The target is the bifunctional riboflavin kinase/FMN adenylyltransferase from Pseudomonadota.

Target sequence: MKLIRGIHNLSQAPHGCVLTIGNFDGVHRGHRALLQGLQEEGRRRGLPVVVMIFEPQPLELFATDKAPARLTRLREKLHYLAQCGVDYVLCVKFDRRFAALTAQTFISELLVARLGVQFLAVGDDFRFGASRAGDFLLLQTAGAEYGFCGFQHPNLL

Starting minibinder: MSFQELLNAMAWALGIFGSELSGRRRRYYARRLDEISKERPSPEAINKVIALLREFVEDLDRAQ

Computed backbone of the complex, before any changes:
Amino acid sequence: MKLIRGIHNLSQAPHGCVLTIGNFDGVHRGHRALLQGLQEEGRRRGLPVVVMIFEPQPLELFATDKAPARLTRLREKLHYLAQCGVDYVLCVKFDRRFAALTAQTFISELLVARLGVQFLAVGDDFRFGASRAGDFLLLQTAGAEYGFCGFQHPNLL
Amino acid sequence: MSFQELLNAMAWALGIFGSELSGRRRRYYARRLDEISKERPSPEAINKVIALLREFVEDLDRAQ
């Protein structure tokens, strides 16, 4: 398993993947079932399994006051994801530049152009993009246009 | 940060990290953010987004 730190380092991963986006804090049986299903899709398609996670710094992004940064036990999370057969972890910095992305730009530039996503799994009320414009319907519409499959899984808690 | 930039950043943060919260808590933050997004840009409206973000981060810390 390979860790990719930031979108600018995506050349370290092959183009084309099966992808899920999530926090994966704390191991849960539902996470294992999701990742097992994603491994099966990857095997069927001959594509690597990629998990996109984020480094959370939301108070530093929004506040002028010093706020405690939320610490994530990234090493433990990566160990777990490796045991679940994940090929690549893309760790995206949640910063001002990222937060300016529209839903359309996130899909077209990151998911399609950079990652070459073929299968994407997201949670059942996943919203994304500036103004919360992105939802699963938008992902399905984009999938029909760009040639990827979207799957919505139930939230596990 | 401008008012719109703060709204967009909160929108992304809720989408990315909101899965750690119950559906009820996620809907609360979504409603509050939507209400604030309809206000005219002002220092008061900006402070509401910042306060909502602080509440959200505290909720995430408790969920850990």
């Amino acid at each position: 398993m390979k860790l990719i730190r930031g979108i600018h380092n995506l050349s370290q991963a092959p183009h084309g993947c099966v992808l899920t986006i999530g926090n994966f804090d704390g191991v849960h049986r539902g996470h294992r079932a999701l990742l097992q299903g994603l491994q099966e899709e990857g095997r069927r398609r001959g594509l690597p399994v990629v998990v996109m996670i984020f480094e959370p710094q939301p108070l530093e992004l929004f506040a002028t006051d010093k706020a405690p940064a939320r610490l994530t036990r990234l090493r433990e999370k990566l160990h777990y994801l490796a045991q679940c057969g994940v090929d690549y972890v893309l760790c995206v910095k949640f910063d001002r530049r990222f937060a300016a992305l529209t839903a359309q730009t996130f899909i077209s530039e990151l998911l399609v152009a950079r990652l070459g996503v073929q299968f994407l799994a997201v949670g059942d009320d996943f919203r994304f993009g500036a103004s919360r414009a992105g939802d699963f319907l938008l992902l399905q519409t984009a999938g029909a246009e760009y040639g990827f499959c979207g799957f919505q899984h139930p939230n596990l808690l | 940060m401008s008012f719109q930039e703060l709204l967009n950043a909160m929108a992304w943060a809720l989408g990315i990290f909101g899965s750690e919260l119950s559906g009820r808590r996620r809907r609360y933050y979504a409603r509050r953010l939507d209400e604030i997004s309809k206000e005219r840009p002002s220092p008061e409206a900006i402070n509401k987004v910042i306060a909502l973000l602080r509440e959200f981060v505290e909720d995430l810390d408790r969920a850990q």

All structures here are predicted, and every verdict on binding is computed from them rather than measured.

The first candidate is A9Y, in the binder's first helix, where Ala9 rests against the target's Phe62. The binder bearing it is predicted to far outperform the starting design and becomes the current lead. Tyr9 reaches target Pro58, Phe94, Asp95 and Ala99, and binder Phe17 picks up target Gln57 and Pro58, although binder Leu6 and Ala11 each lose a contact. The ring probably fills space that a methyl leaves empty.

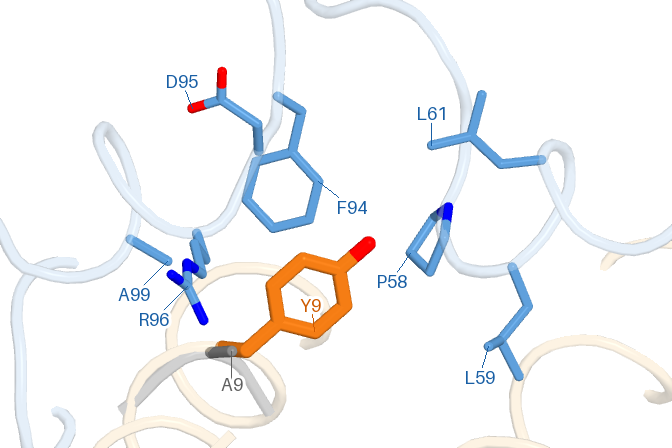
A9Y near target Pro58, Phe94, Asp95 and Ala99, with the old side chain gray, the new one orange and target residues blue. Throughout, dashed lines are the polar contacts of just the one model drawn; some don't hold up in repeat predictions, and the text doesn't count them.

L14Y puts the same ring further along that helix, where Leu14 only grazes target Arg132. The model says this greatly weakens the interface, so leucine stays. Tyr14 hardly reaches target Asp125, while binder Leu33 and Asp34 now engage target Arg132. These contacts do not explain the loss, though the ring may be too bulky here.

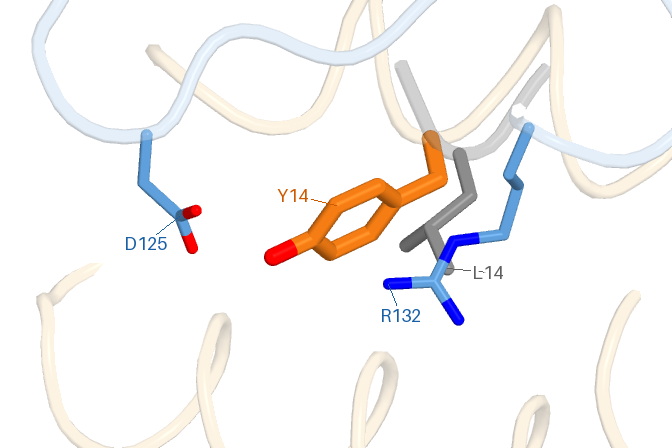
L14Y beside target Asp125 and Arg132.

I16P replaces a first-helix isoleucine that lies against target Phe54 and Phe94. Relative to the current lead, predicted binding deteriorates sharply, and the edit is dropped. Pro16 trades target Phe94 for Phe126 and makes a backbone hydrogen bond to target Asn23, while binder Gln64 loses its bond to target Arg73. Proline has no amide hydrogen and probably distorts the helix.

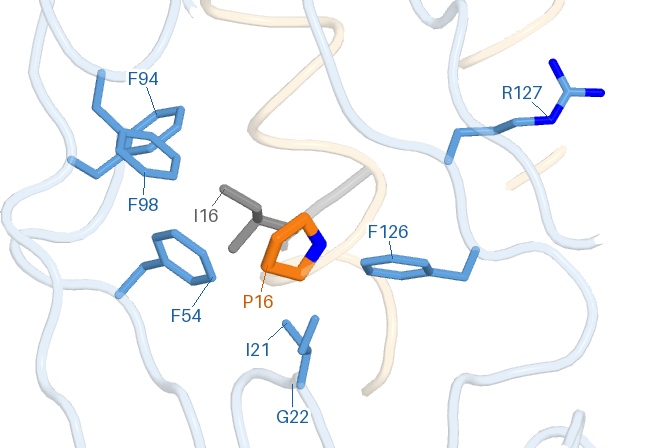
I16P among target Phe54, Phe94 and Phe126.

L14A trims the leucine that skims target Arg132. Predicted affinity roughly matches that of the current lead, which is kept. Ala14 has no stable partner, binder Leu33 meets target Arg132, and binder Tyr9 slips off target Pro58. The leucine apparently adds little to the interface.

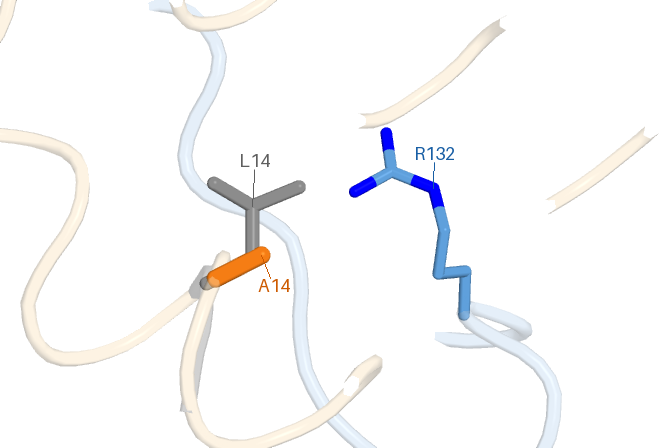
L14A next to target Arg132.

W12T/R54I changes two helices at once. In the first, Trp12 sits among target Phe94, Phe98, Ala99, Phe106, Phe128 and Gly129 and hydrogen bonds to the backbone of Ala99 and Leu101; in the third, binder Arg54 has no lasting target contact. The binder bearing both edits is predicted to fall far short of the current lead and is discarded. It cannot be placed reliably on the target. I suspect the emptied aromatic pocket, but this candidate cannot separate the edits.

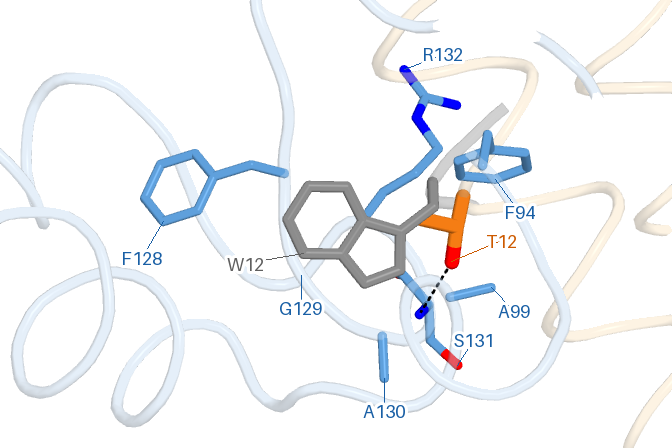
W12T with target Phe94, Ala99, Phe128 and Gly129.

I16L/I50K alters the isoleucine against target Phe54 and Phe94, along with third-helix Ile50, which makes no consistent target contact. The model says the pair strengthens the interface, and both edits enter the current lead. Leu16 touches the same two rings, and Lys50 finds no steady partner. Leucine may fit better or favor the helix, but the contacts reveal no cause, and neither edit can take the credit alone.

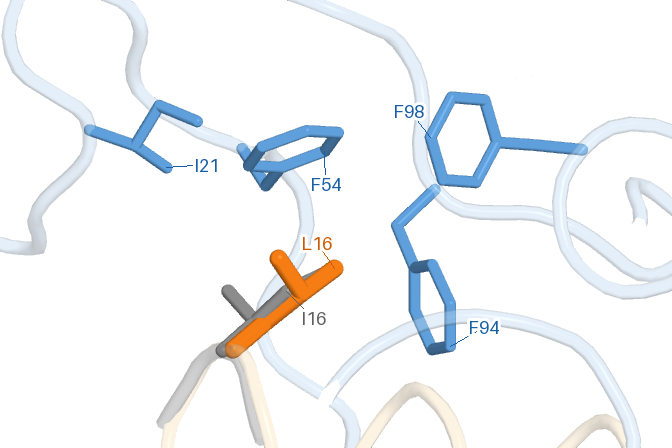
I16L among target Ile21, Phe54, Phe94 and Phe98.

Y9I removes the ring now lying against target Leu61, Phe94, Asp95 and Ala99. Computed binding deteriorates relative to the current lead, so tyrosine remains. Ile9 holds only Phe94 and Ala99 of that set, and binder Asn8 loses its hydrogen bond to the backbone of target Ser131. Despite some new packing nearby, isoleucine seems too short to span the patch.

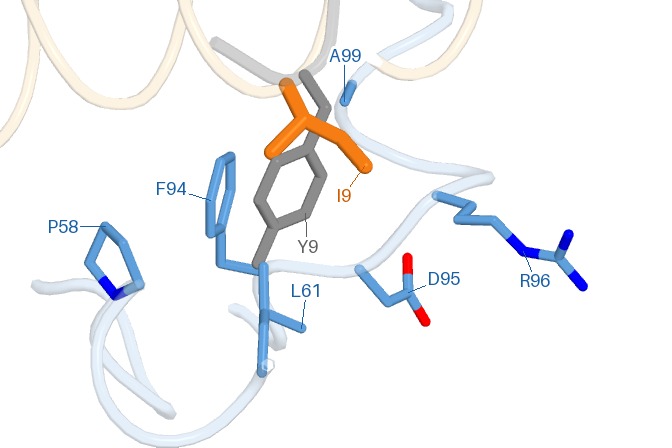
Y9I near target Leu61, Phe94, Asp95 and Ala99.

E5Q/A13L edits two first-helix residues: Glu5, which brushes target Arg96, and Ala13, which sits against target Phe94. Expected affinity drops steeply, and the current lead stands. The binder adopts a different pose, with Gln5 on target Phe136 and Leu13 on target Ala33. Leucine may not fit the space alanine occupied, although the edit at position 5 could contribute.

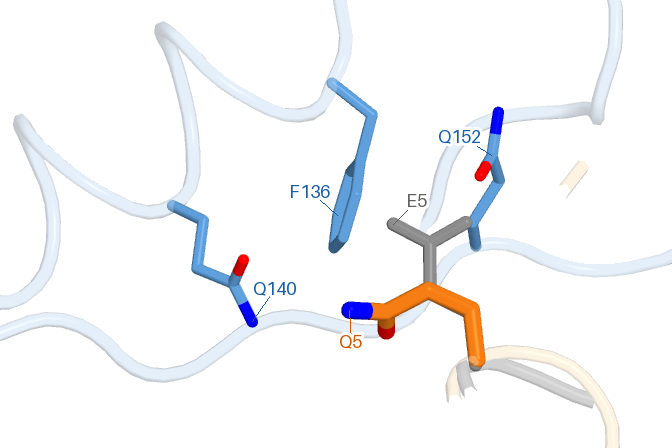
E5Q near target Phe136, Gln140 and Gln152, with the old binder laid onto the new pose.

Q64T changes the binder's C-terminal residue, which hydrogen bonds to target Arg73. This candidate is predicted to perform like the current lead and is not adopted. Thr64 packs against that arginine instead, and binder Leu53 gains target Pro58, suggesting that the terminal hydrogen bond is dispensable.

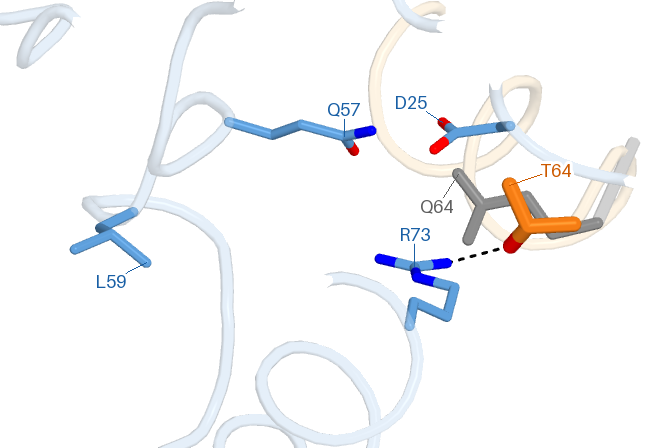
Q64T with target Gln57, Leu59 and Arg73.

A11E introduces an acid where first-helix Ala11 leans on target Arg132. In the model the interface weakens greatly, and the edit is set aside. Yet Glu11 forms a salt bridge with that arginine and hydrogen bonds to the target backbone at Ser131 and Arg132. Those contacts look favorable, so the cost may lie in crowding this loop or stripping water from the carboxylate.

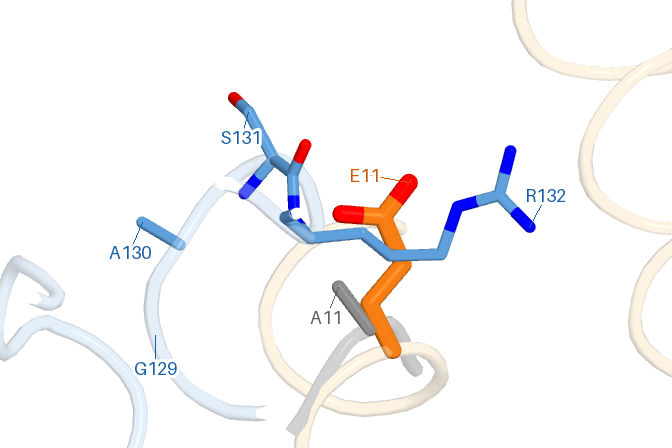
A11E beside target Gly129, Ala130, Ser131 and Arg132.

L14M/L16M swaps two leucines, one just within reach of target Arg132 and the other on target Phe54 and Phe94. Predicted binding declines, so both leucines stay. Met14 packs against target Arg132, while Met16 keeps target Phe54 but exchanges Phe94 for Phe126. Proline made the same exchange, hinting that the Phe94 contact matters, though either methionine could be responsible.

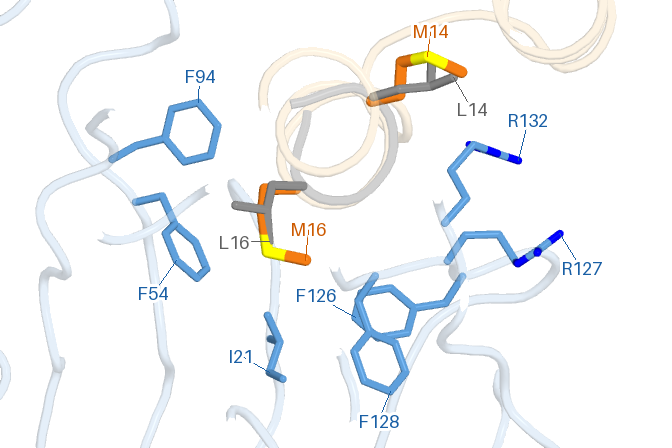
L14M/L16M with target Phe54, Phe94, Phe126 and Arg132.

E20R reverses the charge of a first-helix glutamate that hydrogen bonds to target Asn23 and lies near the similarly charged target Asp25. Modelled affinity is about level with the current lead, which keeps Glu20. Arg20 makes a salt bridge with target Asp25, perhaps only compensating for the lost hydrogen bond.

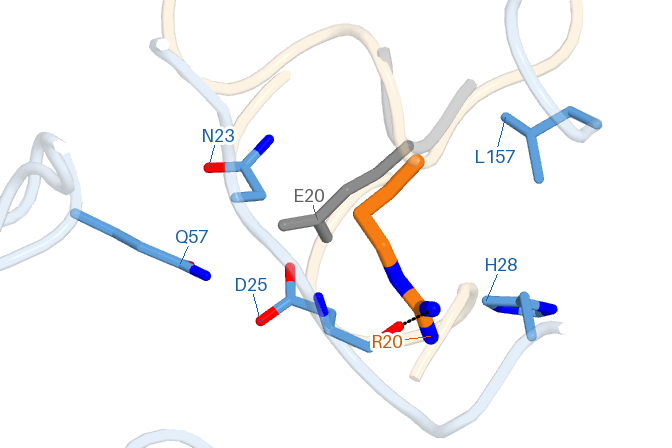
E20R near target Asn23, Asp25 and Gln57.

S19T adds a methyl to the neighboring binder serine, which scarcely meets target Leu157. The binder bearing it is expected to do about as well as the current lead, and serine is retained. Thr19 and the backbone of binder Leu16 both hydrogen bond to target Asn23. Such bonds may gain little over the bonds to water they replace.

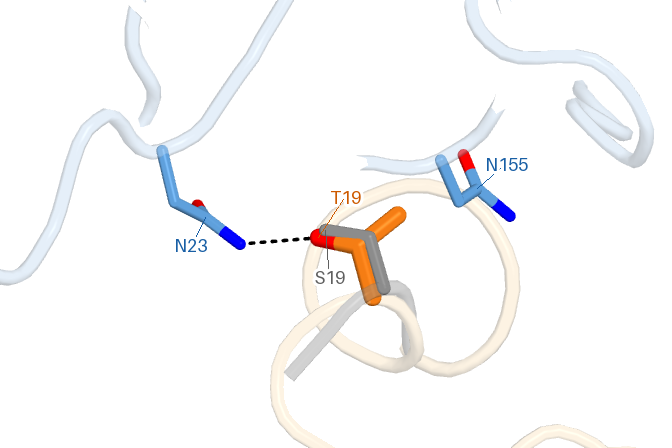
S19T with target Asn23 and Asn155.

W12F puts a smaller ring in place of the indole that nestles among target Phe94, Phe98, Phe106 and Phe128 and bonds to the target backbone. The model says this severely weakens the interface, so Trp12 stays. No dependable pose emerges. This time the loss belongs to position 12 alone, which probably needs the indole's size, its NH donor, or both.

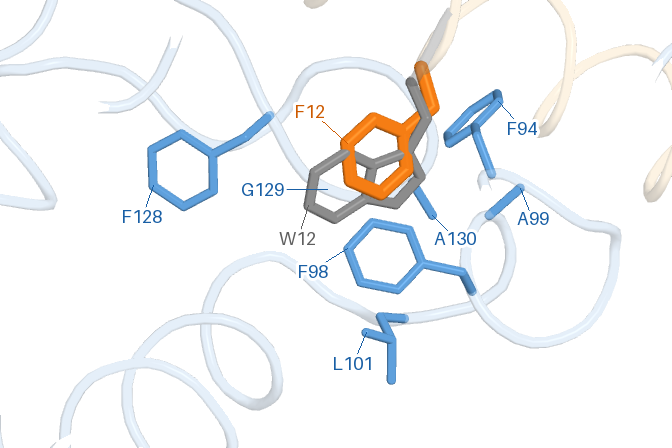
W12F among target Phe94, Phe98, Ala99, Leu101 and Phe128.

L60Q makes a third-helix position polar, where Leu60 has no persistent target contact. Predicted binding is essentially unchanged, and the current lead stays as it is. Gln60 only brushes target Asn23, so the position seems peripheral.

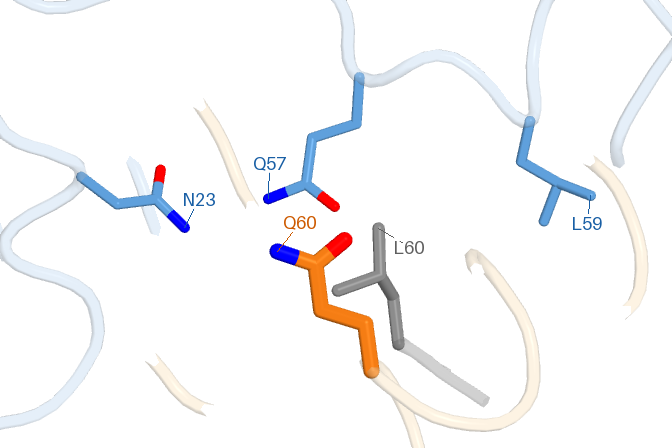
L60Q near target Asn23, Gln57 and Leu59.

A11G removes the methyl that rests on target Arg132. Predicted affinity increases, and the edit joins the current lead. Gly11 makes only slight contact with that arginine, while Arg26 in the binder's second helix gains packing against target Asp125 and Asn155. Glycine usually costs helix stability, but here less bulk may let the binder settle closer, which would also fit the glutamate result.

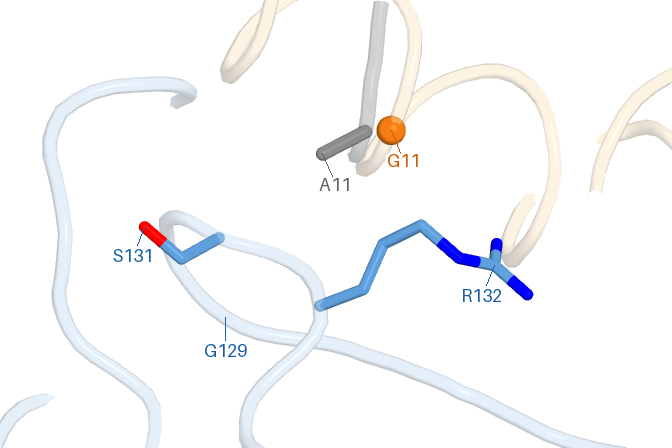
A11G beside target Gly129, Ser131 and Arg132.

A13Q/S22A changes Ala13, tucked against target Pro58 and Phe94, and the binder's loop residue Ser22, which grazes target Leu157. This candidate is predicted to perform far below the current lead and is dropped. Gln13 keeps only target Phe94, while Ala22 stays marginal. Binder Tyr9 loses target Asp95, and binder Phe17 shifts from target Gln57 and Pro58 to Pro56. Glutamine plausibly pushes its neighbors out of place, though it is not tested alone.

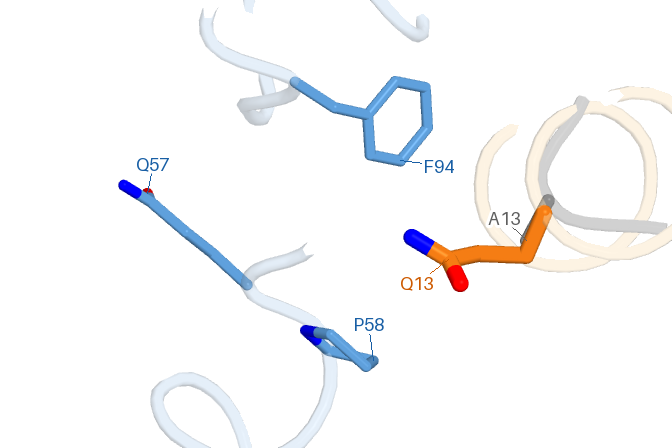
A13Q with target Gln57, Pro58 and Phe94.

The best design overall carries A9Y/A11G/I16L/I50K. It is predicted to bind far better than the start, with a confidently modelled interface.

Final sequence: MSFQELLNYMGWALGLFGSELSGRRRRYYARRLDEISKERPSPEAINKVKALLREFVEDLDRAQ

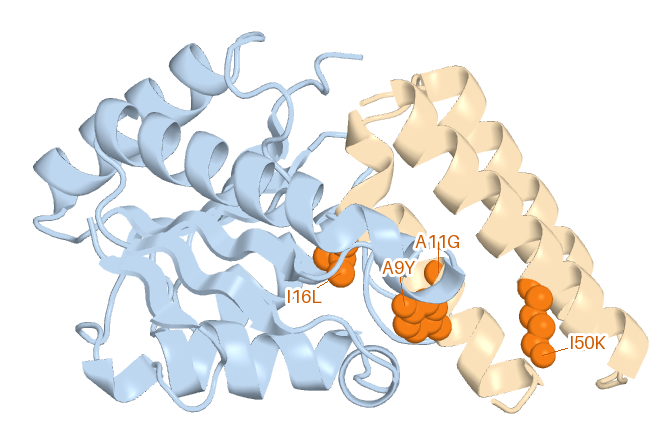
The final complex, with the target pale blue, the binder pale orange and the side chains changed by A9Y/A11G/I16L/I50K as orange spheres.

The predictions favor a binder whose first helix fits closely into the target's phenylalanine-rich surface. They call for tryptophan at binder position 12, filling the pocket and bonding to the target backbone, and prefer tyrosine to alanine or isoleucine at 9. Position 16 suits a branched aliphatic residue against target Phe54 and Phe94, with binder Phe17 packing alongside; leucine is favored there, at least together with Lys50. Position 11 does best as glycine, and 13 probably needs to stay small, although both larger replacements came with a second edit.

Around this core, binder Arg26 and Asp61 form salt bridges with target Asp125 and Lys66, and the third helix covers target Pro58, Leu59 and Phe62. The polar edits at binder positions 19, 20, 60 and 64 make little predicted difference. What the predictions discourage in the binder is shrinking Trp12, proline at 16, tyrosine at 14, and glutamate at 11, even with a target arginine there to pair with it.